# Substitutions in an antibody Fv against a bacterial nucleotidyl transferase domain

The target was a bacterial protein containing a polymerase nucleotidyl transferase domain.

Target sequence: MEKARIELPKDKIADFCKKWKVQEFALFGSVLRDDFMPESDVDVLVDFEPDARRSLLDIGTMVDDLQKIFGREVDLLTRKAVEQSRNYIRRKEILSSIEVVYVA

The binder was an antibody Fv, with heavy chain (HC) and light chain (LC) each numbered sequentially.

Starting sequences: VH: DVQLKQSGPGLVQPSQSLSITCTVSGFSLTDDIIHWVRQSPGKGLEWLGVIRTDGSARYNAAFISRLTISKDNSKSQVFFKMNSLQANDTGIYYCGRGDERSSMDYWGQGTSVTVSS VL: DIQMTQTTSSLSASLGDRVTISCRASQDVFIYLNWYQQKPDGTVKLLIYYIINLESGVPSRFSGSGSGTDYSLTISNLEQEDIATYFCQQRFGSQKTFGGGTKLEIK

Here is the predicted structure of the unmutated complex.
């Protein structure tokens, strides 16, 4: 697992995860690599507790919340959406290179 | 009232530099980011780049060698400069505010740019 | 880069009609799909962000739908002011790309 290239606001991430019933919060993408720049976007993968149900409106609100937490553009993906994606190359890239930041 | 006003309509010399100033009001450049997009007859809408609240910029890879975006927060101005214009750079250039939703919710009026051979 | 395709470049409909404009992405863009309206005078505004969310001030007759690579903008009860060109845009990742646009005309 590669280590994140930014300082993580772990208390705010934990509060976010409790609010939205997220059981696993992970980073992926450039934030885990040497090509990450201070101005780079942050890619986030979340996995929900089994009984959580989230609409597209909820996911949109979650993105807004994360962008306030990180102070920059965030690409939030859910594990379910990534696993159901027909772009199997992108799916493999994401799921094979994550750093877990929070576990419920 | 959110507004983005673009200066410098019109005529641009071929093979020269294009400079556009986007003056914003109703919000602060320390709170919101500014995207640049152009619309051309051959390629439709193209995203060109963004300047963020901290002054860092990111560019479309196709333009990175000749495009500079900068700003002056105290004057509420964003500066767009593109070098070495060619005929296919003809189009309408827009600045637009990016909000917390990472989209362009307010657009400037556009700057029509014609590059003749 | 993710290509966005609007195969219908022009569409005619009558006042009061329900119109659906389609947009296809070359790969999954998840929720990161927006719709813009460009009026004939060139002014552009955001209509919908994150597939379904209406921007403030946008009439409720506009709605968005879709998932994966296939997305739609629907205008119910078409009005004269809806004469415009409609663009989808993806914002997944660092590159932002637009569809070619669908010009809507009233018969």
């Amino acid at each position: 697992m590669e280590k994140a290239r930014i300082e993580l606001p772990k208390d705010k991430i934990a509060d976010f995860c409790k609010k939205w019933k997220v059981q696993e919060f992970a980073l992926f993408g450039s934030v885990l690599r040497d090509d990450f720049m201070p101005e780079s976007d942050v890619d986030v993968l979340v996995d929900f507790e089994p009984d959580a149900r989230r609409s597209l409106l909820d996911i949109g609100t979650m993105v807004d919340d994360l962008q306030k937490i990180f102070g920059r553009e965030v690409d939030l993906l859910t594990r379910k959406a990534v696993e159901q994606s027909r772009n199997y190359i992108r799916r493999k890239e994401i799921l094979s290179s994550i750093e877990v930041v929070y576990v419920a | 009232d959110v507004q983005l006003k673009q200066s410098g309509p019109g005529l641009v010399q071929p093979s020269q530099s294009l400079s556009i100033t986007c003056t914003v009001s109703g919000f602060s450049l320390t709170d919101d980011i500014i995207h640049w997009v152009r619309q051309s007859p051959g390629k439709g809408l193209e995203w060109l780049g963004v300047i963020r609240t901290d002054g860092s910029a990111r560019y479309n890879a196709a333009f990175i060698s000749r495009l500079t975006i900068s700003k002056d927060n105290s004057k509420s101005q964003v500066f767009f400069k593109m070098n070495s214009l060619q005929a296919n750079d003809t189009g309408i250039y827009y600045c637009g505010r990016g909000d917390e939703r990472s989209s362009m919710d307010y657009w400037g009026q556009g700057t029509s740019v014609t590059v003749s051979s | 880069d993710i290509q966005m395709t609007q195969t219908t470049s022009s569409l005619s409909a009558s006042l009061g009609d329900r119109v659906t404009i389609s947009c296809r992405a070359s790969q999954d863009v998840f929720i990161y799909l927006n719709w813009y309206q460009q009026k004939p005078d060139g002014t552009v505004k955001l209509l919908i962000y994150y597939i379904i969310n209406l921007e403030s001030g946008v009439p409720s007759r506009f709605s968005g739908s879709g998932s994966g690579t296939d997305y739609s903008l629907t205008i119910s009860n078409l009005e004269q002011e809806d004469i415009a060109t409609y663009f989808c845009q993806q914002r997944f990742g660092s590159q932002k790309t637009f569809g070619g646009g669908t010009k809507l005309e009233i018969k």

The site covered a helix running through Leu56 to Gln67, a strand from Val74 to Leu77, and nearby residues including Glu39, Asp41, Glu73, Ala81 and Arg90. Below, binder residues carry HC or LC, and unlabelled residues belong to the target. All structures and outcomes here are computed predictions, untested by experiment.

## Trial 1: LC I51L/N53R/K96R

In the starting design, LC Ile51 packed against Leu56, LC Asn53 grazed Leu57, and LC Lys96 formed a salt bridge with Glu73. The triple variant was predicted to outbind the start by a wide margin and became the current lead.

LC Arg53 lay against Leu57 and hydrogen-bonded to its backbone and to Thr61. LC Arg96 kept the salt bridge, while LC Leu51 only brushed Leu56. Elsewhere, HC Arg58 paired with Asp41 and LC Tyr50 hydrogen-bonded to Asp64, but LC Phe30 lost Val82 and LC Arg91 lost its bridge to Glu73. The longer reach of LC Arg53 plausibly helped, though no substitution was tested alone.

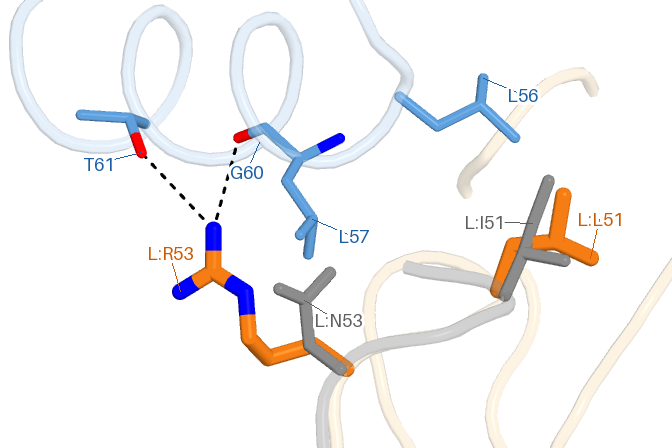
LC N53R and I51L near Leu56, Leu57 and Thr61, with old side chains gray, new ones orange and target residues blue. Dashes in these pictures mark polar contacts in a single prediction; the text counts only contacts that most of the models share.

## Trial 2: LC Y50E/R91Y/F92T

LC Tyr50 rested on Gly60 and Val63 and hydrogen-bonded to Asp64. LC Arg91 engaged Asp75 and the Val74 backbone, and LC Phe92 lay against Asp75, Leu77 and Arg90. With these substitutions, the binder was expected to bind far less avidly than the current lead.

No reliable complex emerged. Removing two aromatic rings and a salt bridge while adding negative charge near Asp64 offered several possible causes.

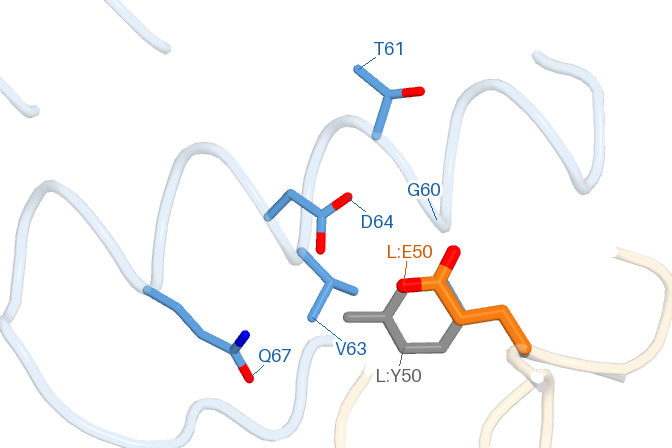
LC Y50E, overlaid on the earlier design's pose, near Gly60, Val63 and Asp64.

## Trial 3: LC F30L

LC Phe30 packed against Leu77, Ala81 and Ser85. With leucine there, predicted binding moved sharply downward.

The variant could not be placed with confidence. Leucine is also hydrophobic, so the patch probably needed the size or flat shape of the ring.

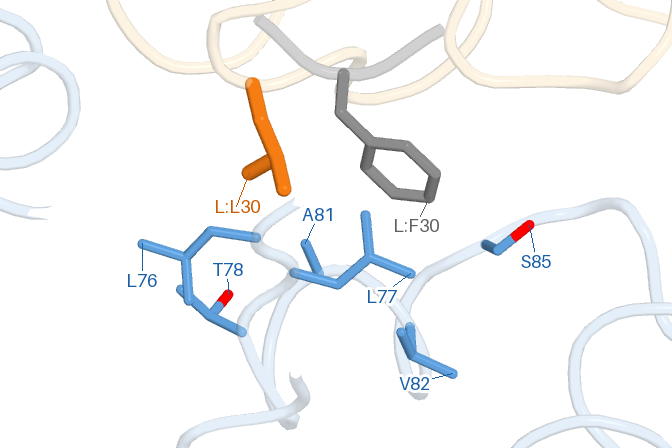
LC F30L beside Leu77, Ala81, Val82 and Ser85.

## Trial 4: LC F92Y

LC Phe92 contacted Asp75, Leu77 and Arg90. With tyrosine in its place, the binder's modelled hold on the target loosened.

LC Tyr92 kept that packing and added a hydrogen bond to Arg90, so the contacts did not explain the loss. Perhaps the bond failed to repay the cost of stripping water from the hydroxyl.

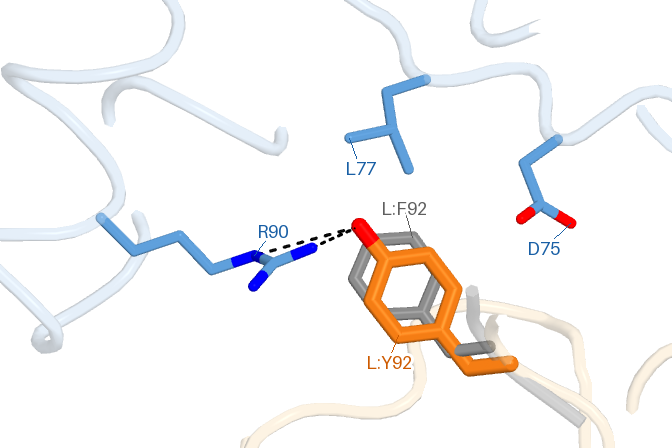
LC F92Y among Asp75, Leu77 and Arg90.

## Trial 5: LC I31Y

LC Ile31 sat against Ile59 on the helix. After its replacement by tyrosine, predicted affinity was greatly diminished versus the current lead.

The binding geometry became uncertain. A long ring with a polar tip may have fitted poorly where a compact aliphatic side chain had met another.

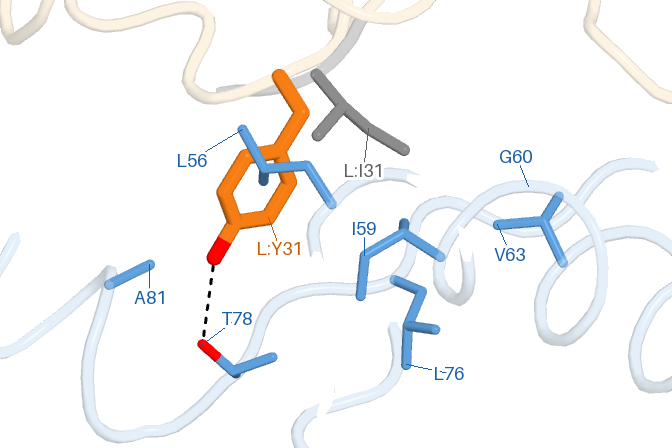
LC I31Y near Leu56, Ile59, Val63 and Leu76.

## Trial 6: HC E100L/S102D and LC Y50M

The HC Glu100 backbone hydrogen-bonded to Gln67, and HC Ser102 touched and hydrogen-bonded to Glu73. LC Tyr50 contacted Gly60, Val63 and Asp64. This variant was predicted to underperform the current lead badly.

It had no dependable binding arrangement. Aspartate could have repelled Glu73, and methionine lacked tyrosine's ring and hydroxyl, but the effects could not be separated.

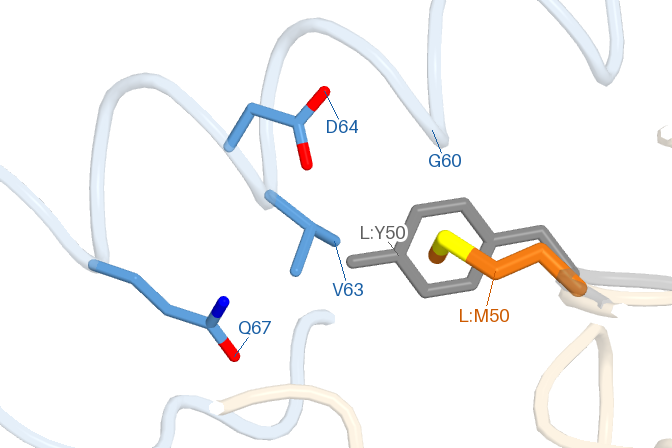
LC Y50M near Gly60, Val63, Asp64 and Gln67.

## Trial 7: LC F30D

Here aspartate replaced LC Phe30, which covered Leu77, Ala81 and Ser85. The binder was expected to bind much less avidly.

Its position on the target was unresolved. Like leucine, aspartate presumably could not supply the ring's broad packing, and it also brought charge to a mostly nonpolar patch.

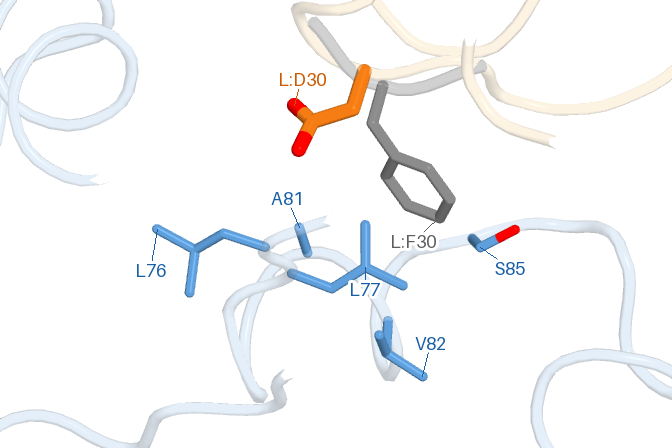
LC F30D, overlaid on the earlier design's pose, beside Leu77, Ala81 and Ser85.

## Trial 8: HC D54G

HC Asp54, in CDR-H2, had no consistent contact with the target. With glycine there, predicted binding moved upward, and the variant became the current lead.

HC Gly54 made no lasting contact either, so the gain seemed indirect. Glycine may have eased the loop's turn, or removed unfavorable charge from a loop facing Glu39 and Asp41.

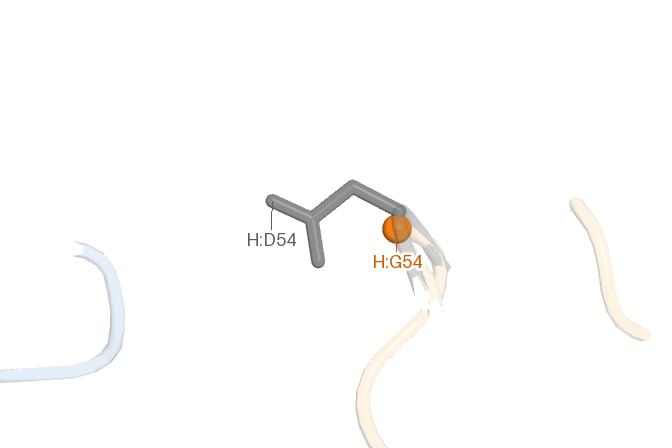
HC D54G, with no target residue close enough to be drawn.

## Trial 9: HC R101H

HC Arg101, in CDR-H3, formed a salt bridge with Asp64. With histidine, the modelled hold on the target tightened, and this variant took over as the current lead.

HC His101 hydrogen-bonded to Asp64, and HC Ser102 gained a hydrogen bond to Gln67. Meanwhile, HC Arg52 lost a salt bridge to Asp41, and the LC Asp28 backbone lost a hydrogen bond to Arg90. These exchanges did not clearly explain the gain, though the shorter histidine may have let the loop settle better.

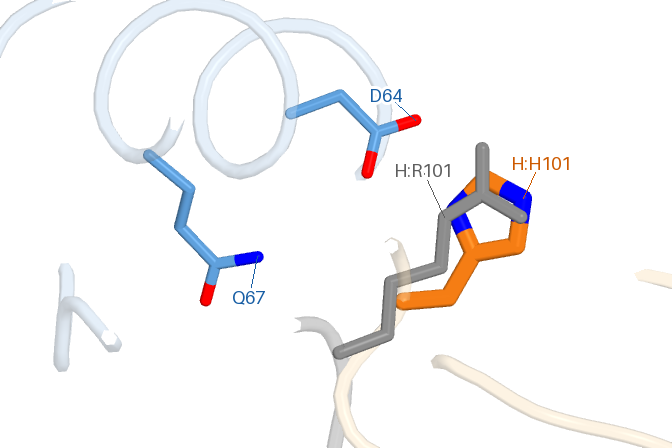
HC R101H beside Asp64 and Gln67.

## Trial 10: LC F30R/Y50W/L51H

LC Phe30 covered Leu77, Ala81 and Ser85, while LC Leu51 brushed Leu56. LC Tyr50 packed along Gly60, Val63 and Asp64, hydrogen-bonding to the last. Predicted affinity of the triple variant fell far below that of the current lead.

No trustworthy pose was found. Given the earlier results, losing LC Phe30 might have sufficed, leaving the effects of tryptophan and histidine unknown.

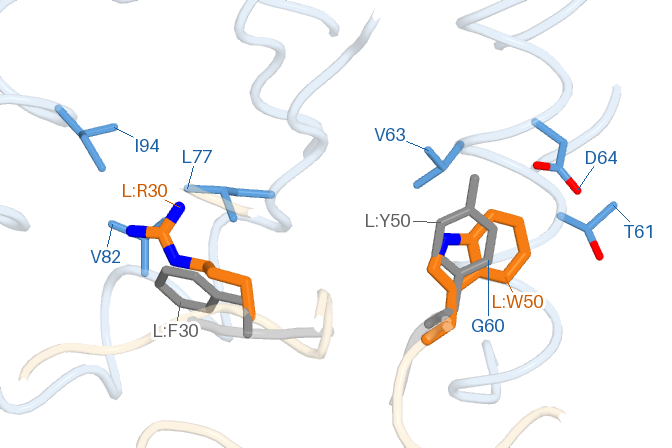
LC F30R and Y50W, overlaid on the earlier design's pose, near Val63, Asp64, Leu77 and Val82.

## Trial 11: LC Y32L

LC Tyr32 packed against Val63, Asp75 and Leu76 and hydrogen-bonded to the Leu76 backbone. The leucine variant was predicted to trail the current lead by a wide margin.

The complex was no longer well defined. Leucine lacks both ring and hydroxyl, and probably could not link the target's helix and strand as tyrosine had.

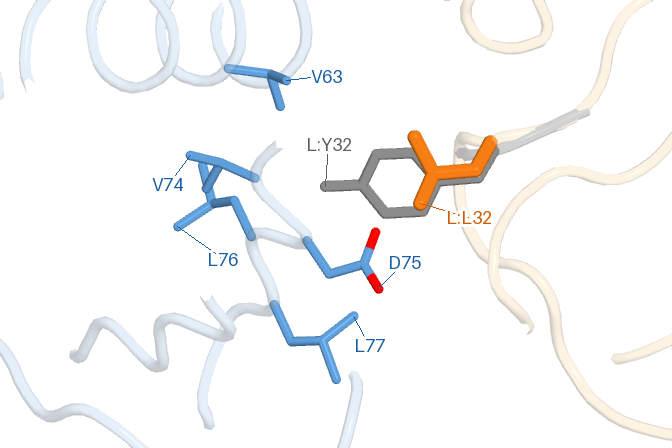
LC Y32L, overlaid on the earlier design's pose, near Val63, Asp75 and Leu76.

## Trial 12: HC S56G

HC Ser56 hydrogen-bonded to Glu39 in a target loop. With glycine, the binder was expected to bind about as avidly as before, and the current lead stayed.

HC Gly56 made only glancing contact with Glu39. The lost bond apparently contributed little, perhaps because water could replace it.

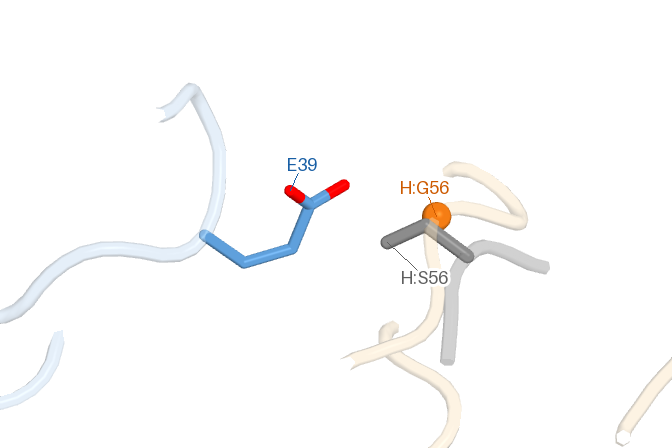
HC S56G beside Glu39.

## Trial 13: HC S56N

Asparagine next replaced the same serine, the hydrogen-bond partner of Glu39. Predicted binding showed no real shift, and serine was retained.

HC Asn56 scarcely reached Glu39 despite its polar amide. Together with the glycine result, this suggested a tolerant position.

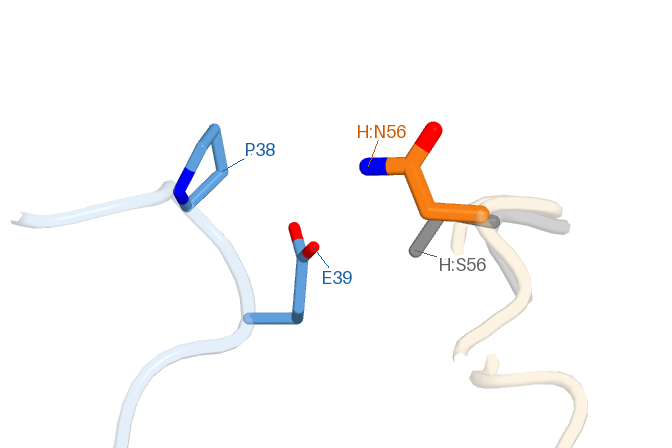
HC S56N near Pro38 and Glu39.

## Trial 14: HC S102A

HC Ser102 hydrogen-bonded to Gln67 and Glu73 and packed against the latter. With alanine, the computed hold on the target loosened.

HC Ala102 still touched Glu73, but the hydrogen bonds disappeared, as did the packing of LC Arg91 against Glu73. This hydroxyl, unlike that of HC Ser56, appeared to support a useful polar network.

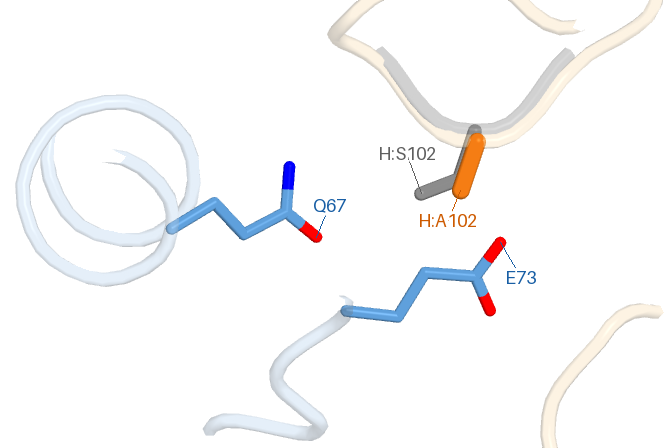
HC S102A beside Gln67 and Glu73.

## Trial 15: LC L51P

LC Leu51, in CDR-L2, touched Leu56 only lightly. With proline, predicted affinity was greatly diminished versus the current lead.

LC Pro51 had no persistent target contact, while the LC Asp28 backbone regained its hydrogen bond to Arg90. So small a contact loss hardly explained the drop. Proline's constrained backbone may have distorted the loop carrying LC Tyr50, Ile52 and Arg53.

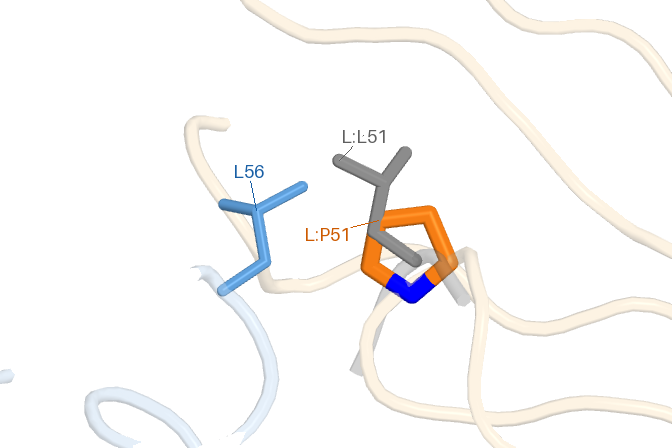
LC L51P near Leu56.

## The resulting design

The best design came from trial 9 and combined HC D54G/R101H with LC I51L/N53R/K96R. It was predicted to bind far better than the start, with a confidently modelled interface.

Final sequences: VH: DVQLKQSGPGLVQPSQSLSITCTVSGFSLTDDIIHWVRQSPGKGLEWLGVIRTGGSARYNAAFISRLTISKDNSKSQVFFKMNSLQANDTGIYYCGRGDEHSSMDYWGQGTSVTVSS VL: DIQMTQTTSSLSASLGDRVTISCRASQDVFIYLNWYQQKPDGTVKLLIYYLIRLESGVPSRFSGSGSGTDYSLTISNLEQEDIATYFCQQRFGSQRTFGGGTKLEIK

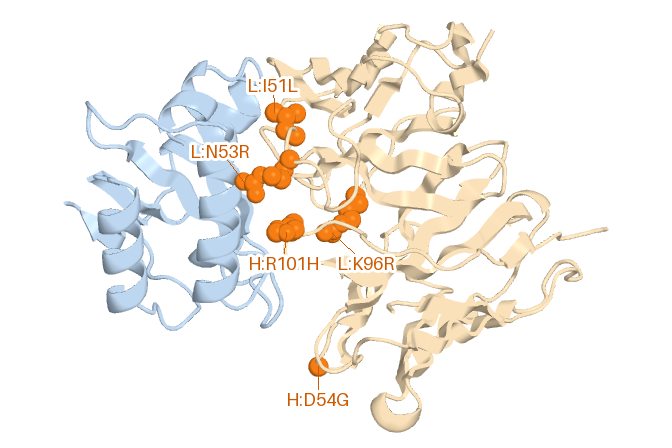
The whole final complex, with the target pale blue, the binder pale orange and side chains that differ from the start as orange spheres.

## What this target wants from a binder

The predictions favored a core of closely fitting LC side chains: the ring of LC Phe30 over Leu77 and Ala81, compact LC Ile31 against Ile59, and LC Tyr32 reaching the Leu76 backbone. LC position 92 preferred phenylalanine to tyrosine. LC Tyr50 and Ile52 covered the helix, though neither was tested alone.

Around that core, the favored design met acidic residues with basic or hydrogen-bonding partners: LC Arg91 and Arg96 at Glu73, HC Arg58 at Asp41, HC His101 at Asp64, and the small hydroxyl of HC Ser102 at Gln67 and Glu73. LC Arg53 reached Leu57 and Thr61, as part of a jointly favorable set. HC position 54 preferred glycine to aspartate, while HC position 56 tolerated glycine and asparagine.

The predictions argued against removing the CDR-L1 rings, putting tyrosine at LC position 31, dropping the HC Ser102 hydroxyl or placing proline at LC position 51. An extra hydrogen bond or a salt bridge did not by itself ensure better predicted binding.